Nanobody mutations at a helical site on an HPF/RaiA protein

How do you grip a helical surface that mixes carboxylates with aromatic rings? The acidic groups need polar partners to make up for the water they lose on burial, while the rings need nonpolar cover, and a binder has to supply both within a small area. That is the problem posed by this site on an HPF/RaiA family ribosome-associated protein from Bacteroidota (the sequence may be one domain of it). The binder is a nanobody. All structures and binding effects described here are calculated predictions, and none comes from an experiment.

Target sequence: MKIQFNTDKTIIGDERHEDFFTSQIATELDRFQSHISRIEAHLSDENGKKKGIGDMRCLLEARIEGKQPIAVSFQANTMEQAVSGALEKLKASLNTIIGHMQNH

Starting nanobody: QVQLQESGGGLVQAGGSLRLSCTTSGLTMNTYIMSWFRQAPGEEREFVGAIFGGRGTTDYADSVKGRFTISRDNAKNTFYLQMNSLKTEDTAVYYCAATSLLDYEDPDAYAYWGQGTQVTVSS

Modelled complex:
């Protein structure tokens, strides 16, 4: 499973943030990794403000073998909350799709 | 249950080296910011350094940059603080800690702490 993490131009990029969030995504989606070829993550500031703001959005797109991609987003006050919320939404969608495949 | 346990503290002469270990259980280190703090008598806990994610990126307090190095061994559930060129000012109780918050220099951001290990640097 390949993970690409991006920020928009209004967020200060930091390799420590990328390292932290990429590892969180990889660990939380590990049980789905045999079905996922790629995760694209995008973190953006909805108000165009820099760090310390309350309007962060995380968009996650999962490329699933044999299926259409899944995309979810979540908006929160902090980067951590935006990523965590998007991951919860993505896991819920993956549980539904993978659960249907496993019940065949 | 999350548990953190430091080891490797002791008495060392100034200019010497010491390696601390933090053994973890009940957490996946790669999903936390794993950090070292220290506290001298009568002072607040001070950030020493942290290690992030699976790539092992790090950050250090200015007072220890170039002398201290953090590393990790996921197979042993352990991360380390290598302390070189020790000074008497490095004398403190050293704590390991873990957080999932990006405010990692603030001790109030940490939910999980070890019990501490004493490091004493003699002149």
């Amino acid at each position: 499973m390949k993970i690409q993490f991006n920020t928009d131009k209004t967020i200060i990029g930091d390799e420590r943030h990328e390292d932290f969030f990429t590892s969180q995504i990889a660990t939380e989606l590990d049980r789905f990794q045999s079905h996922i070829s790629r995760i694209e993550a995008h973190l953006s500031d909805e108000n165009g403000k820099k760090k310390g703001i309350g309007d962060m959005r995380c968009l996650l797109e999962a490329r699933i073998e044999g299926k259409q991609p899944i995309a979810v987003s979540f908006q929160a006050n902090t980067m951590e909350q935006a990523v965590s919320g998007a991951l919860e939404k993505l896991k819920a969608s993956l549980n539904t799709i993978i659960g249907h495949m496993q019940n065949h | 249950q999350v548990q953190l346990q430091e080891s490797g503290g002791g008495l060392v002469q100034a200019g010497g080296s010491l390696r601390l270990s933090c053994t973890t259980s009940g957490l996946t280190m790669n999903t936390y910011i794993m950090s070292w703090f220290r506290q001298a008598p009568g002072e607040e806990r001070e950030f020493v350094g942290a290690i992030f994610g699976g790539r092992g990126t790090t950050d250090y307090a200015d007072s220890v940059k170039g002398r201290f190095t953090i590393s990790r061994d996921n197979a042993k559930n352990t991360f380390y603080l290598q302390m070189n060129s020790l000074k008497t000012e490095d004398t403190a109780v050293y704590y390991c800690a873990a957080t999932s918050l990006l405010d990692y220099e603030d001790p109030d951001a940490y939910a999980y702490w070890g019990q501490g290990t004493q490091v004493t640097v003699s002149s």

Numbering runs sequentially along each chain and follows no antibody scheme. In the starting model, the nanobody's CDR2 gathers around target Arg16, Glu18 and Asp19, with its Asp59 forming a salt bridge to Arg16. CDR1 touches target Phe20 and Thr27, and Leu102 of CDR3 lies against a largely nonpolar patch. Each mutant is built on the best design so far, the incumbent, and compared with it.

With Y32F and R55N, predicted affinity decreases sharply. Tyr32 in CDR1 only grazes target Phe20, but Arg55 in CDR2 lies against target Glu18 and Asp19 and forms a salt bridge with Glu18. Asparagine is shorter and neutral, so losing that charge pair is a plausible cause. The mutant has no reliable docked structure, though, and the missing tyrosine hydroxyl could also matter.

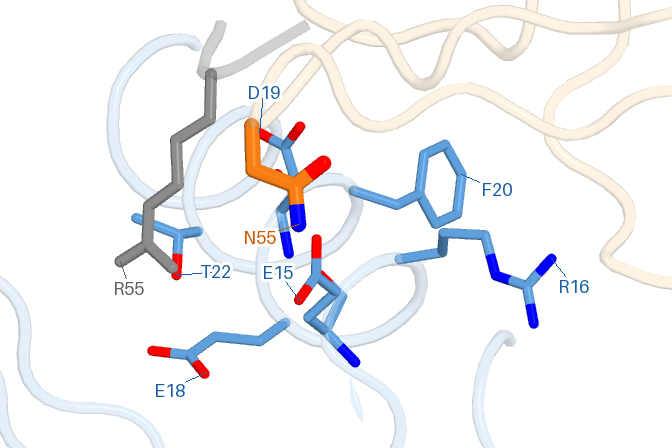
R55N overlaid on the incumbent's pose near target Glu18 and Asp19, with the old side chain gray, the new one orange and target residues blue. Only one of the repeated predictions is pictured each time, with dashes for its possible hydrogen bonds; some don't hold up in repeat predictions, and the text doesn't count them.

The mutant carrying N30R and T58V ranks far worse. Both original residues are peripheral: Asn30 in CDR1 brushes target Ser23, and Thr58 in CDR2 brushes target Arg16. No dependable pose emerges, and such faint contacts do not explain why. Arginine may be too bulky beside the helix, or the loop may miss the threonine hydroxyl.

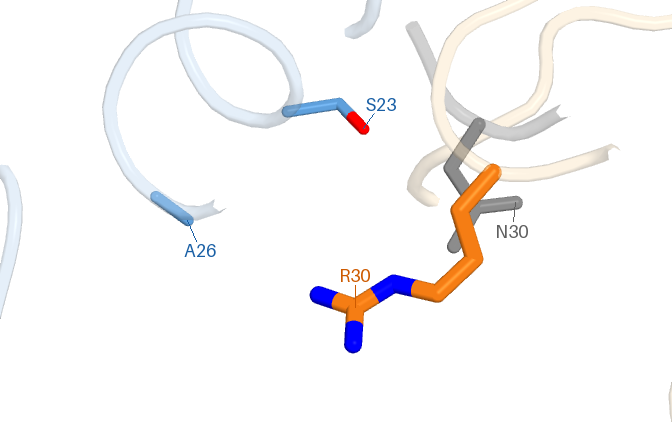
N30R beside target Ser23 and Ala26.

Changing CDR3 with L101P and L102Y is expected to reduce affinity greatly. Leu101 hardly meets target Glu80, whereas Leu102 nestles against target His17, Phe20, Phe21, Met79 and Glu80, with a backbone hydrogen bond to Glu80. The mutant cannot be placed with confidence. A rigid, hydroxyl-bearing ring may not fit where a branched aliphatic chain does, and proline could distort the backbone next door.

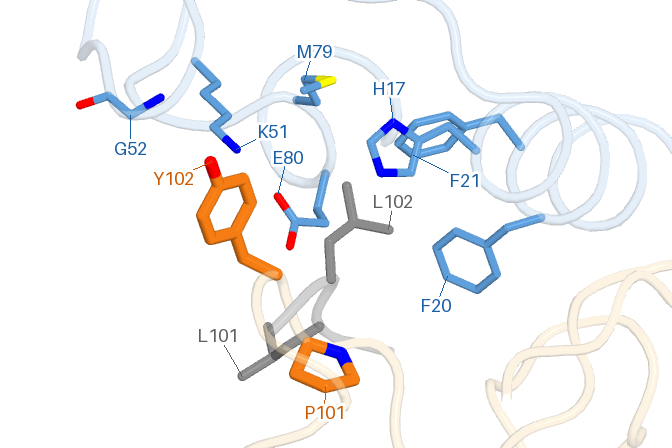
L102Y and L101P superimposed on the incumbent's pose near target His17, Phe20, Phe21, Met79 and Glu80.

For G54F with S100V, predicted affinity is much lower. Gly54 in CDR2 hydrogen-bonds through its backbone to target Asp19 and Ser23, while Ser100 in CDR3 only skims target Phe20 and Glu80. The model finds no convincing complex. Glycine permits tight turns and close approach, so I suspect that a phenyl ring obstructs this turn, although the valine is not tested separately.

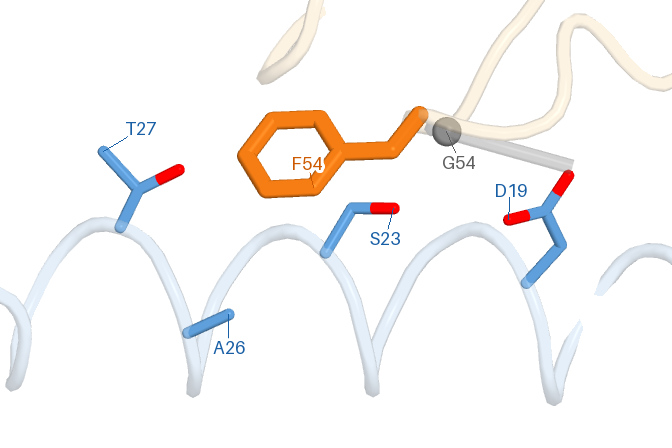
G54F with target Asp19, Ser23, Ala26 and Thr27.

F52Q together with L102F ranks far below the incumbent. Phe52 in CDR2 rests on target Arg16, and an aromatic face is a good partner for arginine's flat, charged end. Glutamine gives up that face, while phenylalanine at 102 brings a wider, stiffer shape to the patch around target Phe20 and Phe21. Either could account for the lack of a trustworthy pose.

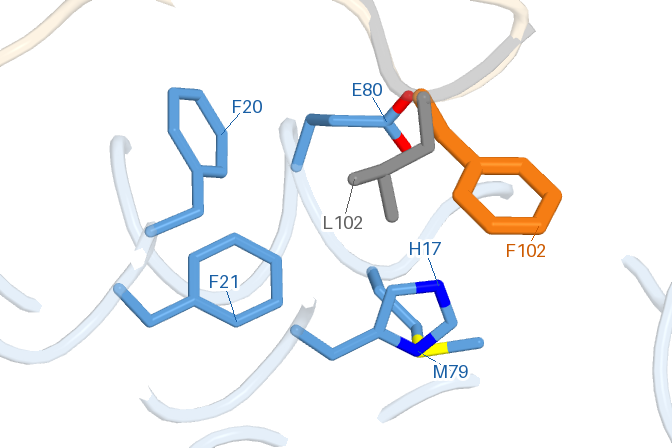
L102F laid onto the incumbent's pose among target His17, Phe20, Phe21, Met79 and Glu80.

With M29F and N30G in CDR1, predicted affinity increases. Neither Met29 nor Phe29 makes lasting contact with the target. Gly30, however, replaces the asparagine's glancing touch with backbone hydrogen bonds to target Ser23 and to the backbone of target Gln24. In CDR2, Gly53 gains a backbone bond to target Asp19, while Gly54 loses its bond to Ser23. Removing the side chain at 30 probably lets the loop approach the helix, but Phe29 may help by shaping it from within. Both mutations are carried forward.

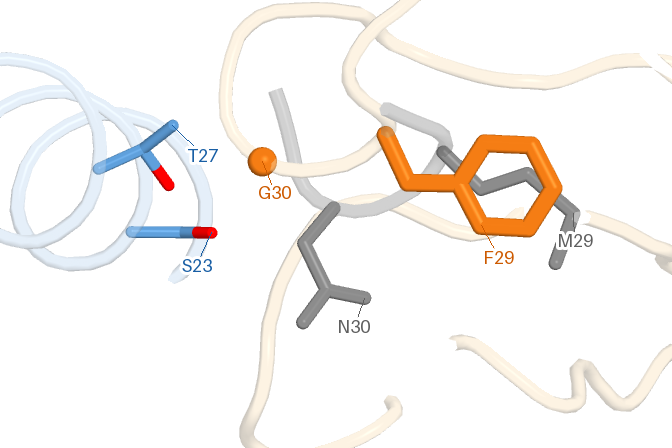
N30G and M29F near target Ser23 and Thr27.

The pair T31M and Y104E is expected to reduce affinity substantially. Thr31 in CDR1 now lies on target Gln24 and Thr27, and methionine extends that reach to target Glu28. In CDR3, Glu104 forms a salt bridge with target Arg16, which Tyr104 scarcely touches. Elsewhere, Gly54 regains its bond to target Ser23, but the Gly30 bond to Gln24, the Gly53 bond to Asp19 and the packing of Arg55 on Glu18 all go. The longer methionine may shift the loops, or the new carboxylate may cost more to desolvate than its salt bridge returns.

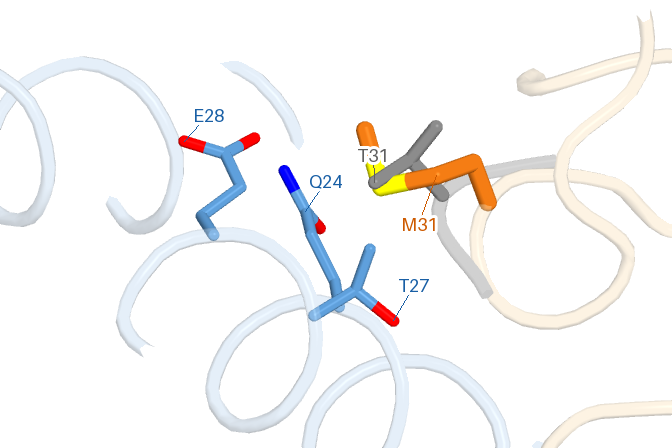
T31M against target Gln24, Thr27 and Glu28.

Introducing T31F and G54H makes predicted affinity decrease steeply. Rings replace the compact threonine on target Gln24 and Thr27 and the glycine whose backbone bonds to target Asp19, and no credible docking results. Each position has now been enlarged in two unfavorable mutants. That suggests limited room, though each change has always had a companion.

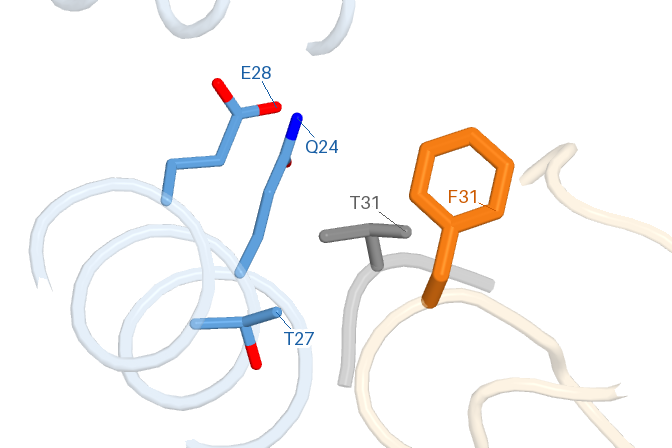
T31F alongside target Gln24, Thr27 and Glu28.

The I33D and R55Y mutant ranks much worse. Ile33 in CDR1 covers target Phe20, a job poorly suited to a small, charged aspartate. Tyrosine at 55 cannot reproduce the salt bridge to target Glu18. The binding mode is left uncertain, but both mutations make the nanobody more negative against an acidic site, which is a likely handicap.

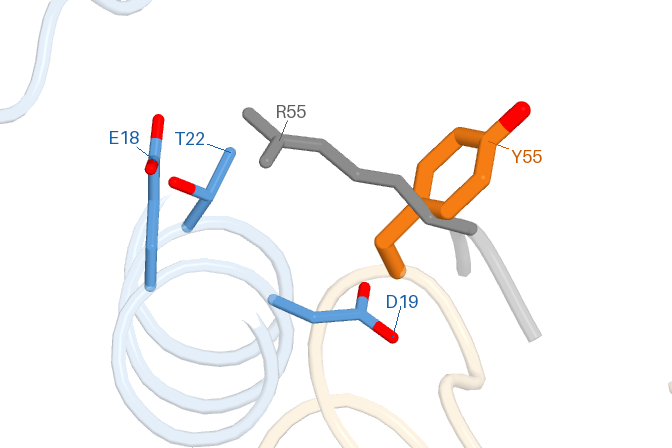
R55Y overlaid on the incumbent's pose beside target Glu18, Asp19 and Thr22.

Predicted affinity is also far lower for F52K with R55Y, which yields no reliable pose. Net charge is preserved this time, but its placement changes. The cation paired with target Glu18 disappears, and a new one replaces the ring on target Arg16, where repulsion is likely. Where a charge sits seems to matter, beyond the overall total.

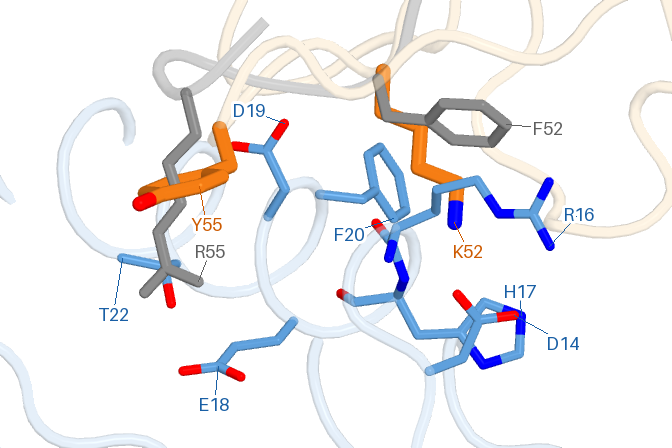
R55Y and F52K superimposed on the incumbent's pose near target Arg16, Glu18, Asp19 and Phe20.

Y32G on its own is expected to reduce affinity severely. Tyr32 has only marginal contact with target Phe20, yet without it the complex is no longer confidently modelled. The interface contacts do not account for this. The ring may support the nanobody's own loops, and glycine would both remove that support and loosen the backbone.

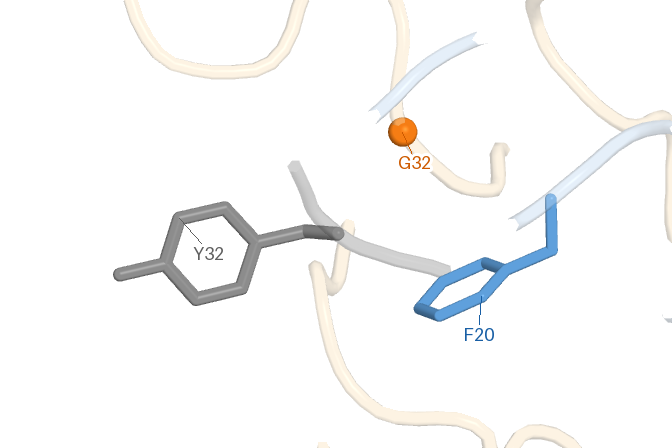
Y32G near target Phe20.

The single mutation Y104W is expected to enhance affinity. Where tyrosine just reaches target Arg16, tryptophan settles against both Arg16 and His17. Here the gain belongs to one residue. The broader indole presumably covers these flat side chains better, and may add a cation–π interaction with the arginine. Trp104 joins Phe29 and Gly30 in the incumbent.

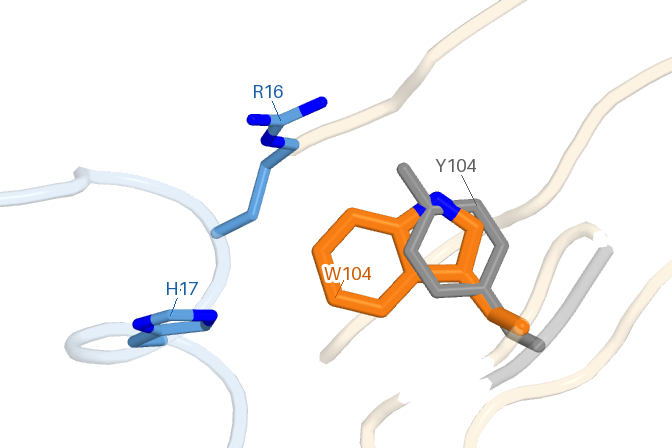
Y104W next to target Arg16 and His17.

With L101G and L102A, predicted affinity decreases markedly. Leu101, which by now rests on target Glu80, gives way to a glycine that hardly reaches it. Ala102 keeps its packing and backbone bond with Glu80 but loses target His17, Phe20, Phe21 and Met79, and Thr31 slips off target Gln24. Uncovering that nonpolar patch is the likeliest cause, with extra flexibility from glycine a possible contributor. Taken with the aromatic mutants, this points to leucine being a good size and shape for position 102.

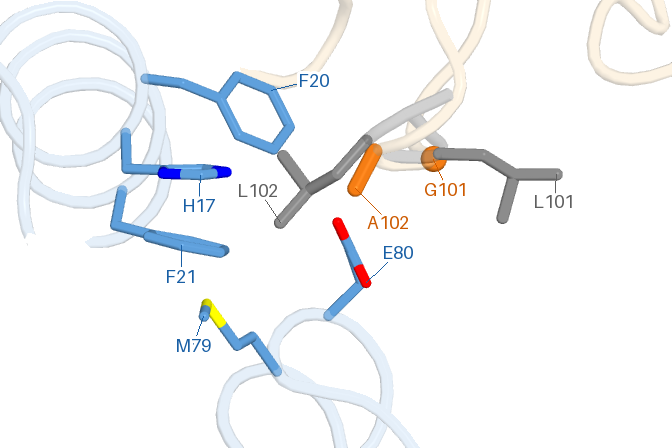
L102A and L101G facing target His17, Phe20, Phe21, Met79 and Glu80.

Combining F52W and S100R ranks worse than the incumbent. Trp52 stays on target Arg16, adds a hydrogen bond to its backbone and reaches target Phe20. Arg100, like the serine, remains at the fringe of target Phe20 and Glu80. Meanwhile Gly30 loses its bond to target Gln24, Gly53 loses its bond to Asp19, and Arg55 stops packing on Glu18. One or both larger side chains may nudge the loops out of position, outweighing the local gains.

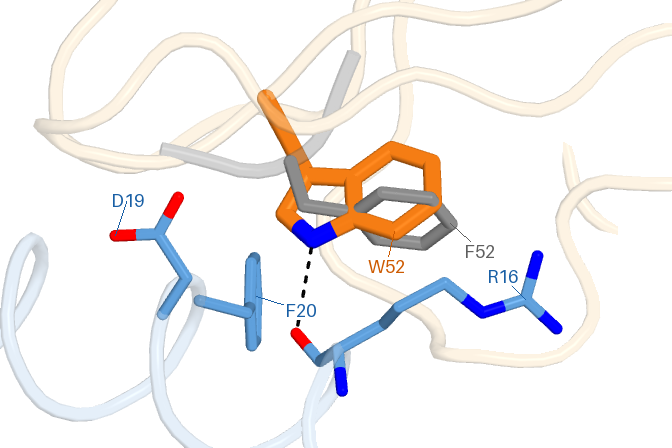
F52W with target Arg16, Asp19 and Phe20.

Predicted affinity is lower with I33L and R55I. Leu33 still covers target Phe20, and Ile55 retains packing and a backbone bond with target Asp19, but all contact between position 55 and target Glu18 is lost. So are the Gly30 bond to target Gln24 and the contact of Leu102 with target Met79. The missing salt bridge is the obvious suspect, although leucine's different branching could also alter the fit.

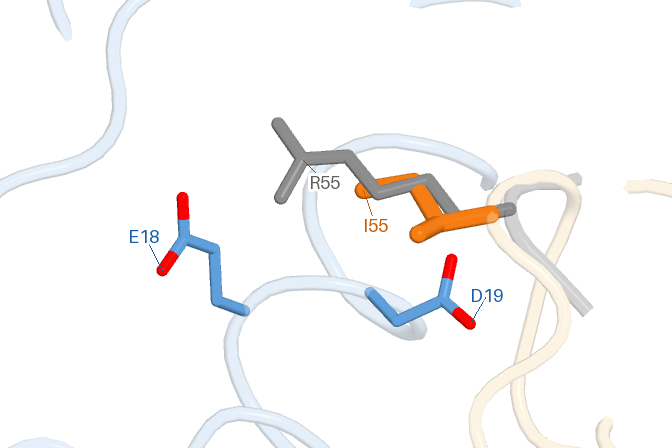
R55I beside target Glu18 and Asp19.

G56R plus T57Y in CDR2 ranks far worse and gives no dependable complex. Gly56 offers a backbone hydrogen bond to target Asp19. Thr57 lies against target Glu15, Arg16 and Asp19, and bonds to Asp19 through both backbone and side chain. Tyrosine would hold its hydroxyl much farther out, and arginine may strain the turn despite its attractive charge. Both threaten the snug arrangement around this carboxylate.

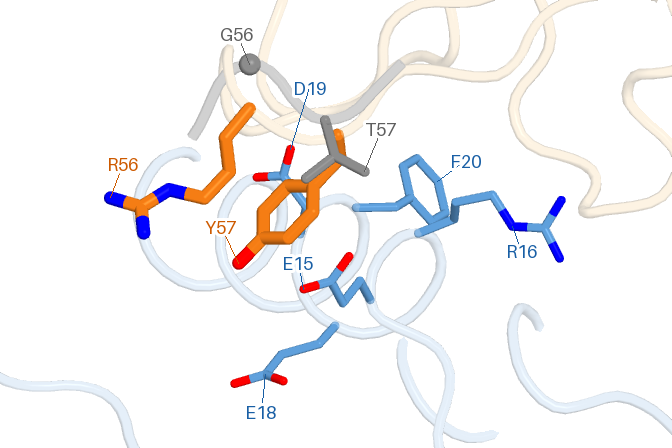
T57Y and G56R laid onto the incumbent's pose near target Glu15, Arg16, Glu18, Asp19 and Phe20.

With F52A alone, predicted affinity decreases drastically. A methyl group replaces the ring that lies on target Arg16, and no convincing pose remains. This isolates the importance of the Phe52 side chain and fits the glutamine and lysine mutants. The pose survives with tryptophan, so an aromatic face here probably helps seat the nanobody.

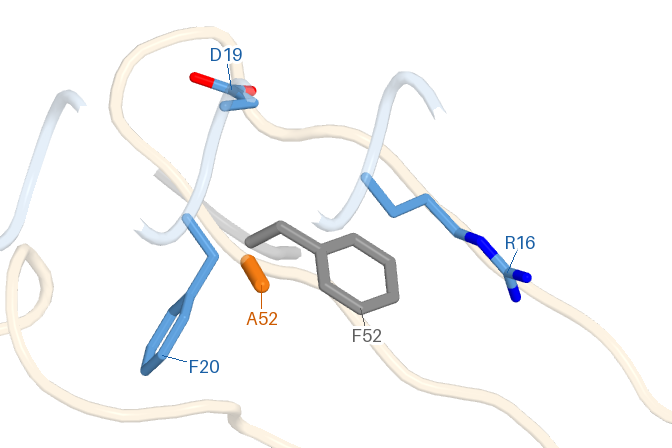
F52A near target Arg16, Asp19 and Phe20.

For T28K with L101R, predicted affinity is higher. The nanobody's Thr28, in CDR1, merely brushes target Thr27, whereas Lys28 lies along it and forms a salt bridge with target Glu28. Thr31 also gains contact with Glu28, though the Gly30 bond to target Gln24 is lost. Arg101 makes less contact with target Glu80 than leucine does. The new salt bridge is the clearest explanation, but arginine could contribute longer-range attraction to the acidic surface. Both mutations are kept.

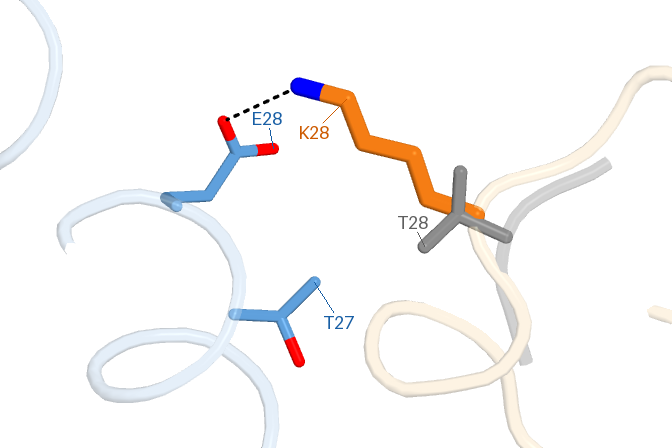
T28K beside target Thr27 and Glu28.

That mutant is the best design overall, carrying T28K, M29F, N30G, L101R and Y104W. It ranks far better than the starting nanobody, and its interface is modelled with confidence.

Final nanobody: QVQLQESGGGLVQAGGSLRLSCTTSGLKFGTYIMSWFRQAPGEEREFVGAIFGGRGTTDYADSVKGRFTISRDNAKNTFYLQMNSLKTEDTAVYYCAATSRLDWEDPDAYAYWGQGTQVTVSS

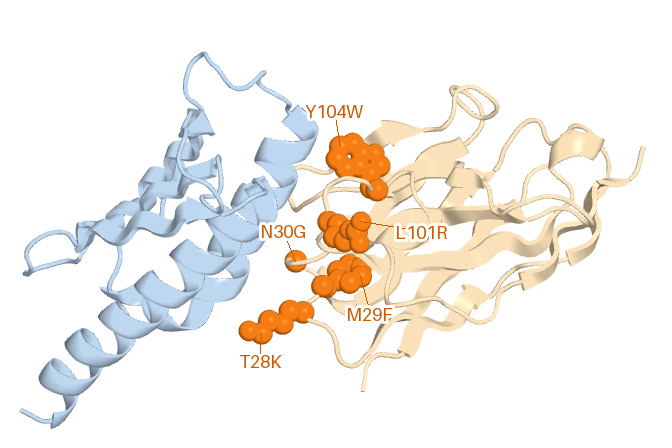
The whole final complex, with the target pale blue, the nanobody pale orange and side chains that differ from the start shown as orange spheres.

What the predictions favor against this target is aromatic cover for its Arg16, supplied by the nanobody's Phe52 and Trp104, with Asp59 as the charge partner. Target Asp19 suits a compact CDR2 turn, with backbone bonds from Gly53 through Thr57 and the threonine's hydroxyl. The patch around target Phe20, Phe21 and Met79 suits aliphatic side chains, Leu102 across it and Ile33 on Phe20. Long cations at binder positions 55 and 28 pair with target Glu18 and Glu28, and small residues at 30 and 31 lie close to the helix. The nanobody's Asp103 remains near the like charge of target Glu80, an untested point.

The predictions argue against stripping the rings from binder positions 32 and 52. More tentatively, since the evidence comes from paired mutations, they argue against bulk at 30, 31, 54, 56 and 57, against resizing Leu102, against losing the charge at 55, and against acidic residues at 33 or 104. A new contact is favored most when the rest of the interface stays largely in place.